A binder facing exposed β-strands has to cover hydrophobic side chains while finding partners for the backbone groups and carboxylates among them. This site on a DUF6916 domain-containing protein from Pseudomonadaceae posed that problem to a nanobody. All structures and binding effects described here were predicted, and none was measured.

Target sequence: MLNLISAEHFLQLQGQVCEFAADTGETLLLRVDSVNLKPNARMPSASAETRVPFSVGLTAMQPTRFMDGSCTVELPQLGRVSQLMVLREAALDRDPTQHYFQILFN

Starting nanobody: QVQLVESGGGLVQPGGSLRLSCVDSRSLVSTNPTNWYRQAPGKERELVAALMKSGKTAYADSVKGRFTISRDNAKNTVYLQMRDLKPEDTAVYYCNLLLLGSNEPNPWGQGTQVTVSS

Modelled complex:
């Protein structure tokens, strides 16, 4: 199931708020801010048919103490998808009052 | 695809109120996540408010406490109630659906103009 997820599934959601259900029972309202393709991150054993690695940048719509964990979200075409590892990331040069997350797909 | 029609915009004085409406041709706003966006001249379109399938809501920081998104299932309509309007709220406002089973993004409608001027 997770190997069927592509960058296009998240590109369709860019700018939209999605509801992520953490396995701990917490619900996160995260806006999809970016989808970054990483073709140079392919594993050496990858075939031409293997998914291009990419990352999804997310911003929380409310303050949260969630750091990282497995989440479930509904995606276009695929429906409910579980076991997405949502990871908190530093603000860096962005607005430090916002809470940022990412999902990595290899 | 779903055609969305925004209405309820207009000219209002600062501090005033407007209620925007979002209806669709297939009555899907009652069962799908629905978001409001706005775009001021020379700026990128930005999220204003979101209404999740669960009923949970989220707002941009710039409108929290002043705007309320809601749904009336009997009228298949999603509303954006705007209060205490400010000149910086001037923009074209759009709604859009998140159709989770679709393989195509919804097209944007024409939007509804909100102008806040003294």
């Amino acid at each position: 199931m997770l190997n069927l997820i592509s960058a296009e599934h998240f590109l369709q959601l860019q700018g939209q708020v999605c509801e992520f259900a953490a396995d701990t029972g917490e619900t996160l309202l995260l806006r999809v801010d970016s989808v970054n393709l990483k073709p140079n991150a392919r594993m050496p054993s990858a075939s031409a048919e293997t998914r291009v690695p990419f990352s999804v940048g997310l911003t929380a719509m409310q303050p949260t103490r969630f750091m990282d964990g497995s989440c479930t979200v509904e995606l276009p075409q695929l429906g409910r998808v579980s076991q997405l590892m949502v990871l908190r990331e530093a603000a860096l040069d962005r607005d430090p009052t916002q809470h940022y997350f990412q999902i990595l797909f290899n | 695809q779903v055609q969305l029609v925004e209405s309820g915009g207009g000219l209002v004085q600062p501090g005033g109120s407007l209620r925007l409406s979002c209806v669709d041709s297939r009555s899907l706003v009652s069962t799908n996540p629905t978001n409001w966006y706005r775009q001021a001249p020379g700026k990128e379109r930005e999220l204003v408010a979101a209404l999740m399938k669960s009923g949970k809501t989220a707002y941009a920081d710039s409108v929290k406490g002043r705007f309320t998104i809601s749904r009336d299932n009997a009228k298949n309509t999603v509303y954006l109630q705007m209060r205490d309007l400010k000149p910086e709220d001037t923009a074209v406002y759009y709604c859009n659906l998140l159709l989770l089973g679709s393989n195509e993004p919804n097209p944007w409608g024409q939007g509804t103009q909100v102008t806040v001027s003294s």

Residues are numbered sequentially along each chain, with no antibody scheme. In the starting model, the binder's CDR2 lay across target Val17, Cys18, Thr27, Leu29 and Met61 and hydrogen-bonded to Glu19. CDR3 reached target Leu13, Glu74 and Gln77, while the framework added hydrogen bonds to target Gly15, Met61 and Gln98. Each mutant was built from, and compared with, the best sequence so far, called the working design.

The first mutant carried L98Q in CDR3, where leucine had rested against target Leu13. The change made for a better predicted binder and was kept. Glutamine preserved that contact, packed and hydrogen-bonded with target Gln16, and bonded to the backbone of Val17. Its amide probably satisfied polar groups on the strand that a hydrocarbon could not.

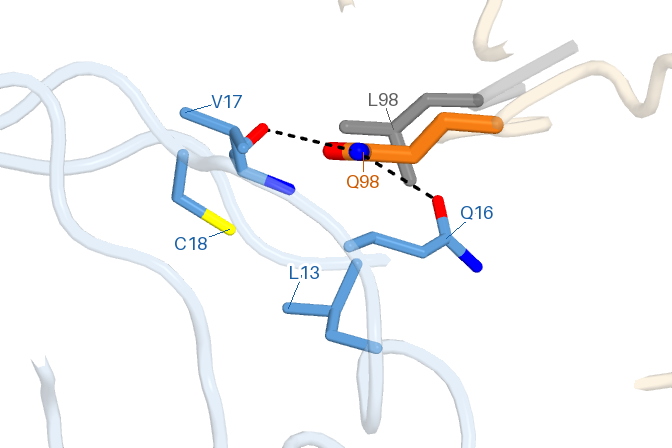
L98Q near target Leu13, Gln16 and Val17, with the old side chain gray, the new one orange and target residues blue. Each close-up shows one of several predicted models, with close polar atoms joined by dashes; the description keeps to bonds found in a majority of the models.

K53N/K56R/A58V altered CDR2, where Lys53 had grazed target Glu74, Lys56 had paired with Glu19 and touched Thr27, and Ala58 had met Met61. The computed verdict was strongly detrimental. No reliable binding arrangement emerged, so the contacts could not explain the loss or single out a change.

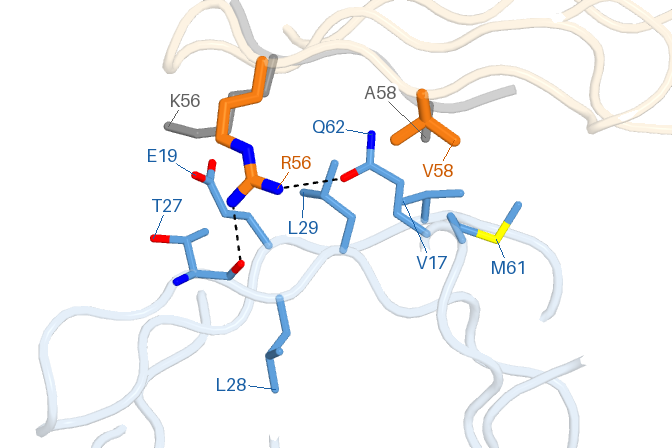
K56R and A58V with target Glu19, Thr27, Leu29 and Met61.

S54L replaced the CDR2 serine that hydrogen-bonded to target Glu19. Under this change, predicted affinity moved sharply downward. Leucine found no lasting contact, which suggested that the carboxylate needed a small, well-placed hydrogen-bond donor here.

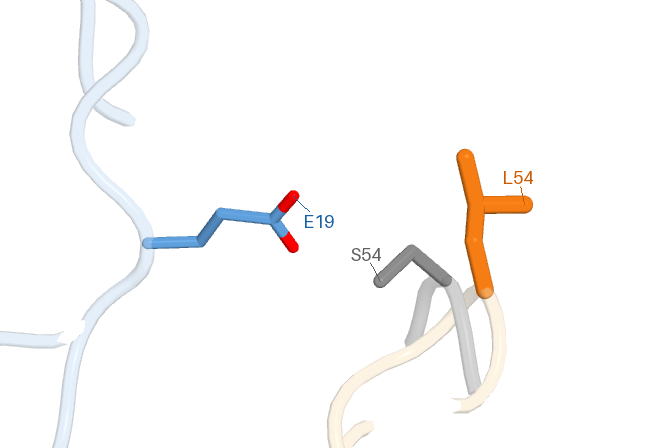
S54L beside target Glu19.

N103G removed a CDR3 side chain that had leaned on target Gln77. In the prediction, this made for an essentially unchanged binder, and asparagine stayed. Glycine only brushed Gln77, so the original packing was probably worth little.

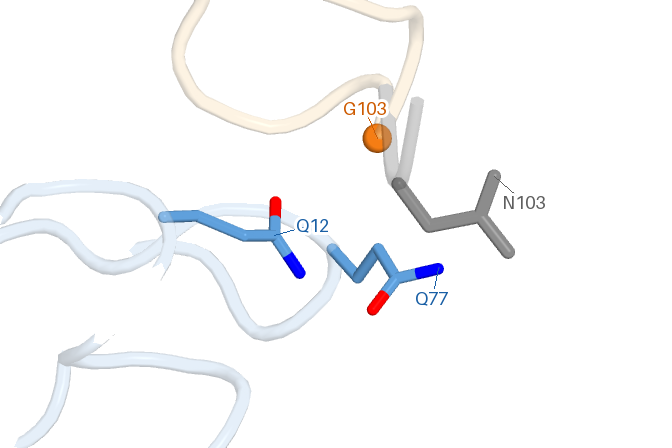
N103G with target Gln12 and Gln77.

L100V shortened a CDR3 residue that lay against target Glu74 and shared a backbone hydrogen bond with Gln77. The change was predicted to be detrimental. Valine still touched Glu74, but the backbone bond vanished, as did the hydrogen bonds from binder Gln98 to target Gln16 and Val17. Branching so near the backbone may have disturbed the loop.

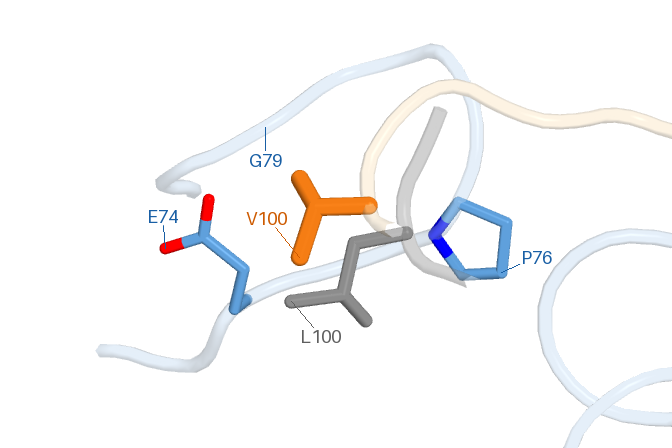
L100V near target Glu74 and Pro76.

N35S trimmed a CDR1 asparagine that had skimmed target Gln16 and Val17. Modelled affinity moved upward, and the change joined L98Q in the working design. Serine made no persistent contact, although binder Gly101 gained a backbone hydrogen bond with target Leu75. The benefit seemed indirect, and the local contacts did not explain it.

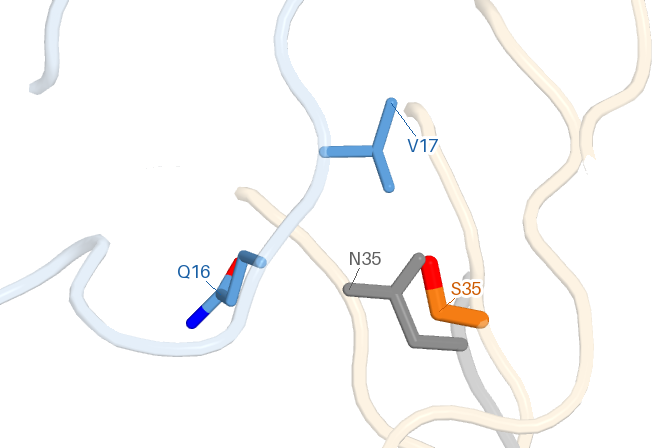
N35S beside target Gln16 and Val17.

Y59W/L100F/N103S changed residues that had, respectively, grazed target Met61 and packed against Glu74 and Gln77. Together they made for a worse predicted binder. The aromatic replacements kept similar contacts, while serine scarcely reached Gln77. Hydrogen bonds to the backbone of target Met61 and Leu75 disappeared, and binder Gln98 left target Leu13. Added bulk may have unsettled the fit, though no change was isolated.

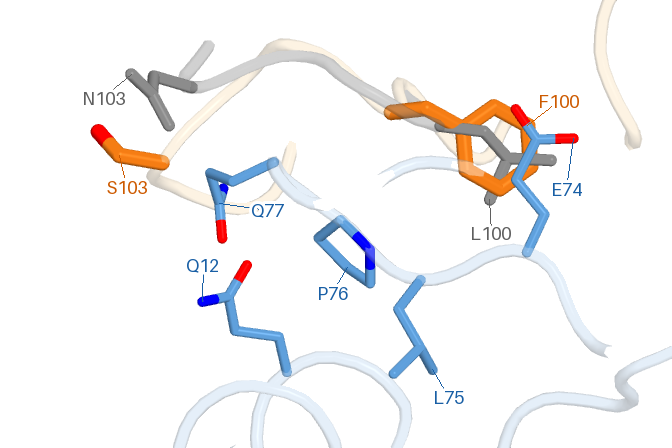
L100F and N103S with target Glu74, Leu75, Pro76 and Gln77.

N103R put a long, positive side chain where asparagine touched target Gln77. The computed verdict was inconsequential, and the change was not adopted. Arginine also lay against Gln77. Binder Leu100 regained a backbone bond to that residue, while bonds to the backbone of target Val17 and Leu75 were lost, perhaps an even trade.

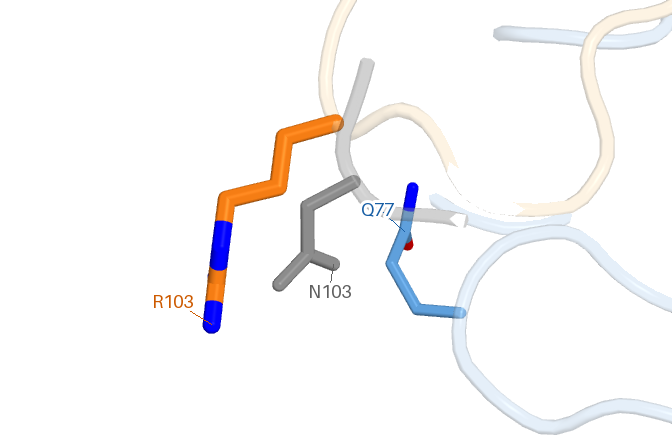
N103R beside target Gln77.

A50Y/S54T/N103S replaced an alanine resting on target Val17, the serine bonded to Glu19 and the asparagine against Gln77. Predicted affinity fell steeply, and the binder shifted on the target. Tyr50 covered target Val17 and Leu29 and bonded to Glu19, Thr54 had no stable partner, and Ser103 made a backbone bond to Gln77. Despite further new contacts, binder Met52 left target Val17 and Cys18, and binder Lys56 left Thr27. The large ring may have displaced CDR2, but the accompanying changes left that uncertain.

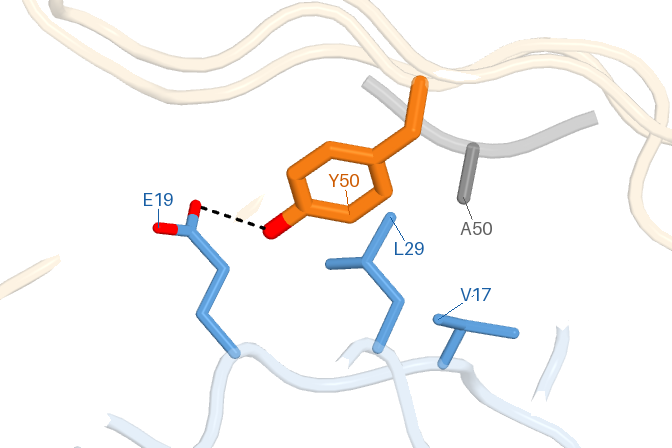
A50Y with target Val17, Glu19 and Leu29.

In A58G/S102T/N106R, the outgoing alanine had touched target Met61, the serine had shared a backbone bond with Gln77, and the asparagine had brushed Gln16. This mutant was predicted to be severely detrimental. It could not be placed on the target with confidence, leaving the cause unresolved.

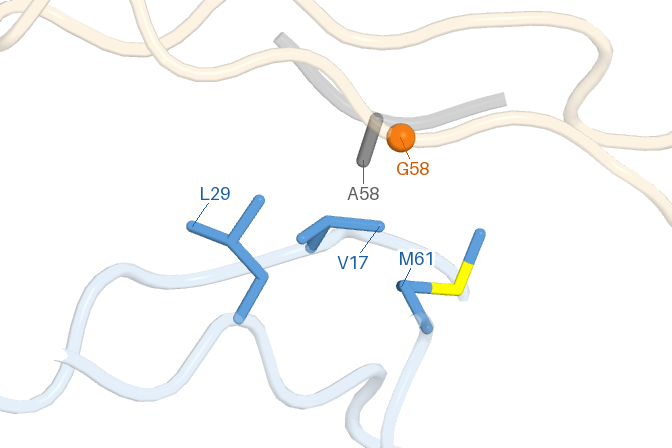
A58G near target Val17, Leu29 and Met61.

K56R was then tried alone, replacing a lysine that lay against target Thr27. Under this change, expected affinity moved downward. Arginine touched both Thr27 and Leu29, while binder Gly101 lost its backbone bond with target Leu75. The broader charged group may have altered how the binder sat, although its own contacts revealed no defect.

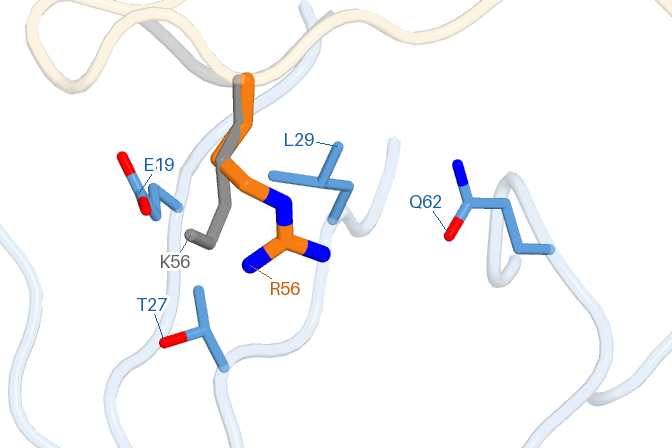
K56R with target Glu19, Thr27 and Leu29.

S35H/Y59F/G101R involved every CDR. Ser35 had lacked a regular partner, Tyr59 had grazed target Met61, and Gly101 had bonded to the backbone of Leu75. The combination made for a better predicted binder and became the working design. His35 packed against target Gln16 and Val17 and hydrogen-bonded to the Val17 backbone, Arg101 traded the Leu75 bond for a salt bridge with target Glu74, and Phe59 remained peripheral. Binder Leu100 also reached target Pro76, while binder Leu47 and Met52 lost touch with Val17 and Glu19, respectively. The new polar pairings plausibly helped, but their contributions could not be separated.

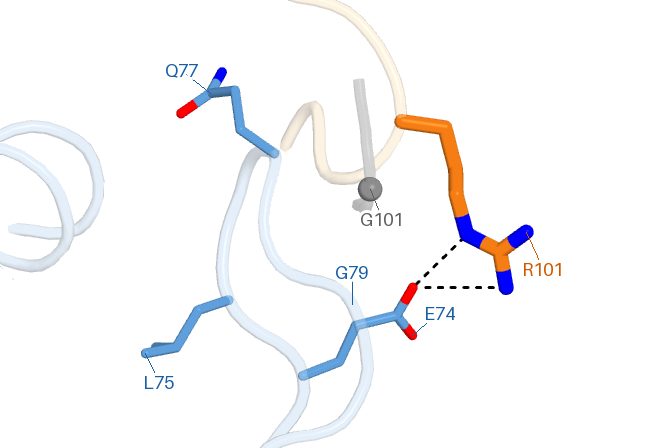
G101R near target Glu74, Leu75 and Gln77.

A50T enlarged the CDR2 alanine that sat on target Val17. The computed verdict was strongly detrimental. Threonine kept that contact and binder Met52 returned to target Glu19, but binder His35 lost its bond to the Val17 backbone. There was probably little room here for more than a methyl group.

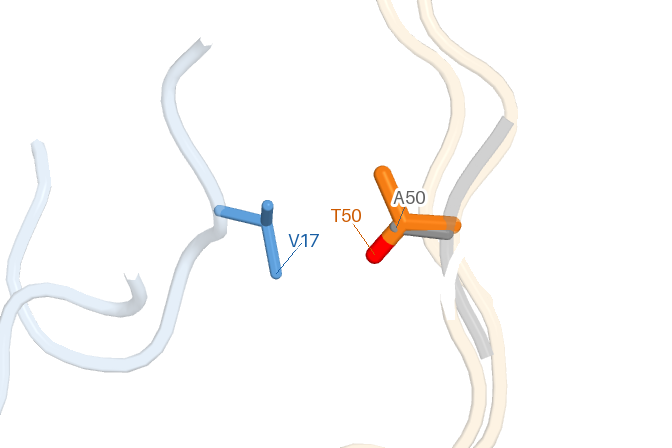
A50T beside target Val17.

N103S, on its own, replaced an asparagine that by now only skimmed target Gln77. Predicted affinity did not move appreciably, and the working design stood. Serine made no consistent contact, again suggesting that this side chain mattered little.

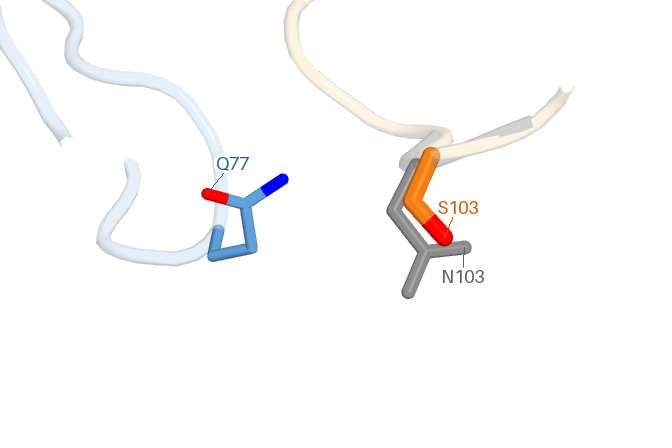
N103S beside target Gln77.

Q98F exchanged the binder glutamine that touched target Leu13 and hydrogen-bonded to Gln16 and Val17. Against the target, this made for a worse modelled binder. Phenylalanine packed against Leu13, Gln16 and Pro76 without those hydrogen bonds, and binder Leu100 lost its contact with Pro76. As with the original leucine, hydrophobic surface seemed a poor substitute for the amide.

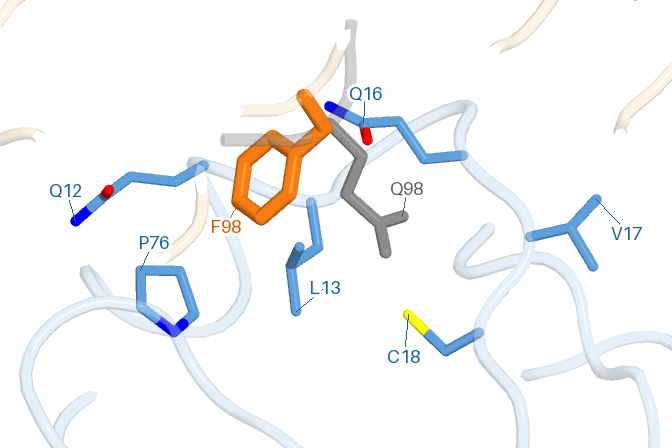
Q98F with target Leu13, Gln16, Val17 and Pro76.

A50H/S54K/N103I changed the alanine on target Val17, the serine bonded to Glu19 and the asparagine grazing Gln77. Predicted affinity dropped a long way, and no dependable model of the complex emerged. Crowding at binder position 50 and loss of the serine hydroxyl would fit earlier mutants, but no contacts were available to confirm either.

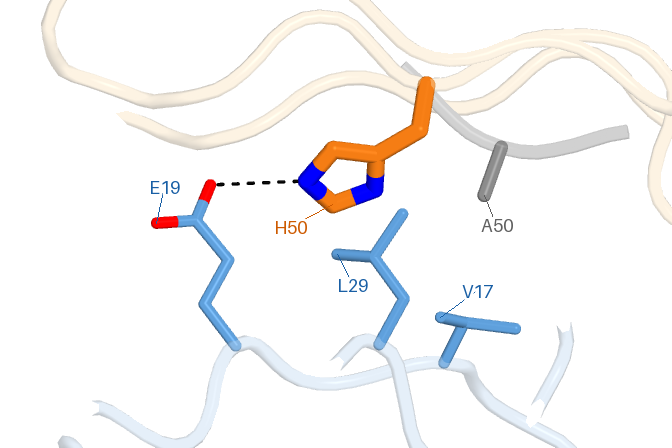
A50H near target Val17, Glu19 and Leu29.

The best design overall carried N35H/Y59F/L98Q/G101R, with position 35 having passed through serine. It was predicted to bind far better than the starting nanobody, and its interface was modelled with confidence.

Final nanobody: QVQLVESGGGLVQPGGSLRLSCVDSRSLVSTNPTHWYRQAPGKERELVAALMKSGKTAFADSVKGRFTISRDNAKNTVYLQMRDLKPEDTAVYYCNLQLLRSNEPNPWGQGTQVTVSS

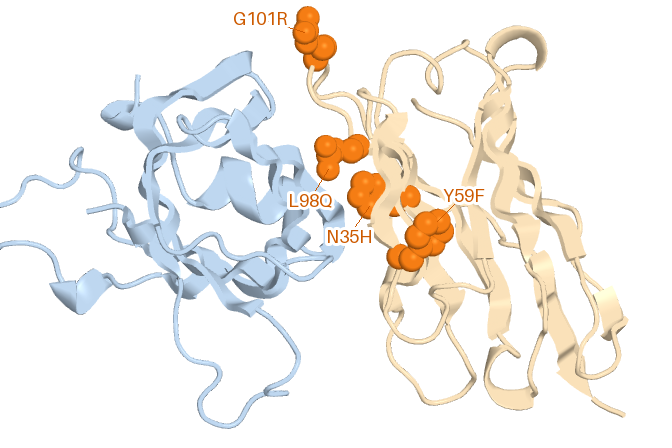
The whole final complex, with the target pale blue, the binder pale orange and side chains that differ from the start as orange spheres.

For this target, the predictions favored polar partners along the strand from Gly15 to Val17. Binder Tyr37, His35 and Gln98 all hydrogen-bonded to its backbone, and at position 98 glutamine outperformed both leucine and phenylalanine. In CDR2, they favored a small Ala50 over target Val17, beside the hydrophobic Met52, and Ser54 facing target Glu19. Lysine did better than arginine at binder position 56. Binder Ala58 covered target Met61, though it was only ever replaced in combinations.

Near target Glu74 to Gln77, the predictions preferred leucine to valine at binder position 100. The best design also paired binder Lys53 and Arg101 with Glu74, although Arg101, His35 and Phe59 were supported only as a group. Binder position 103 tolerated glycine, serine and arginine without gain. The changes to avoid, on these predictions, were added bulk at 50, replacing the serine at 54, β-branching at 100, and giving up the hydrogen bonds at 98 for hydrophobic contact.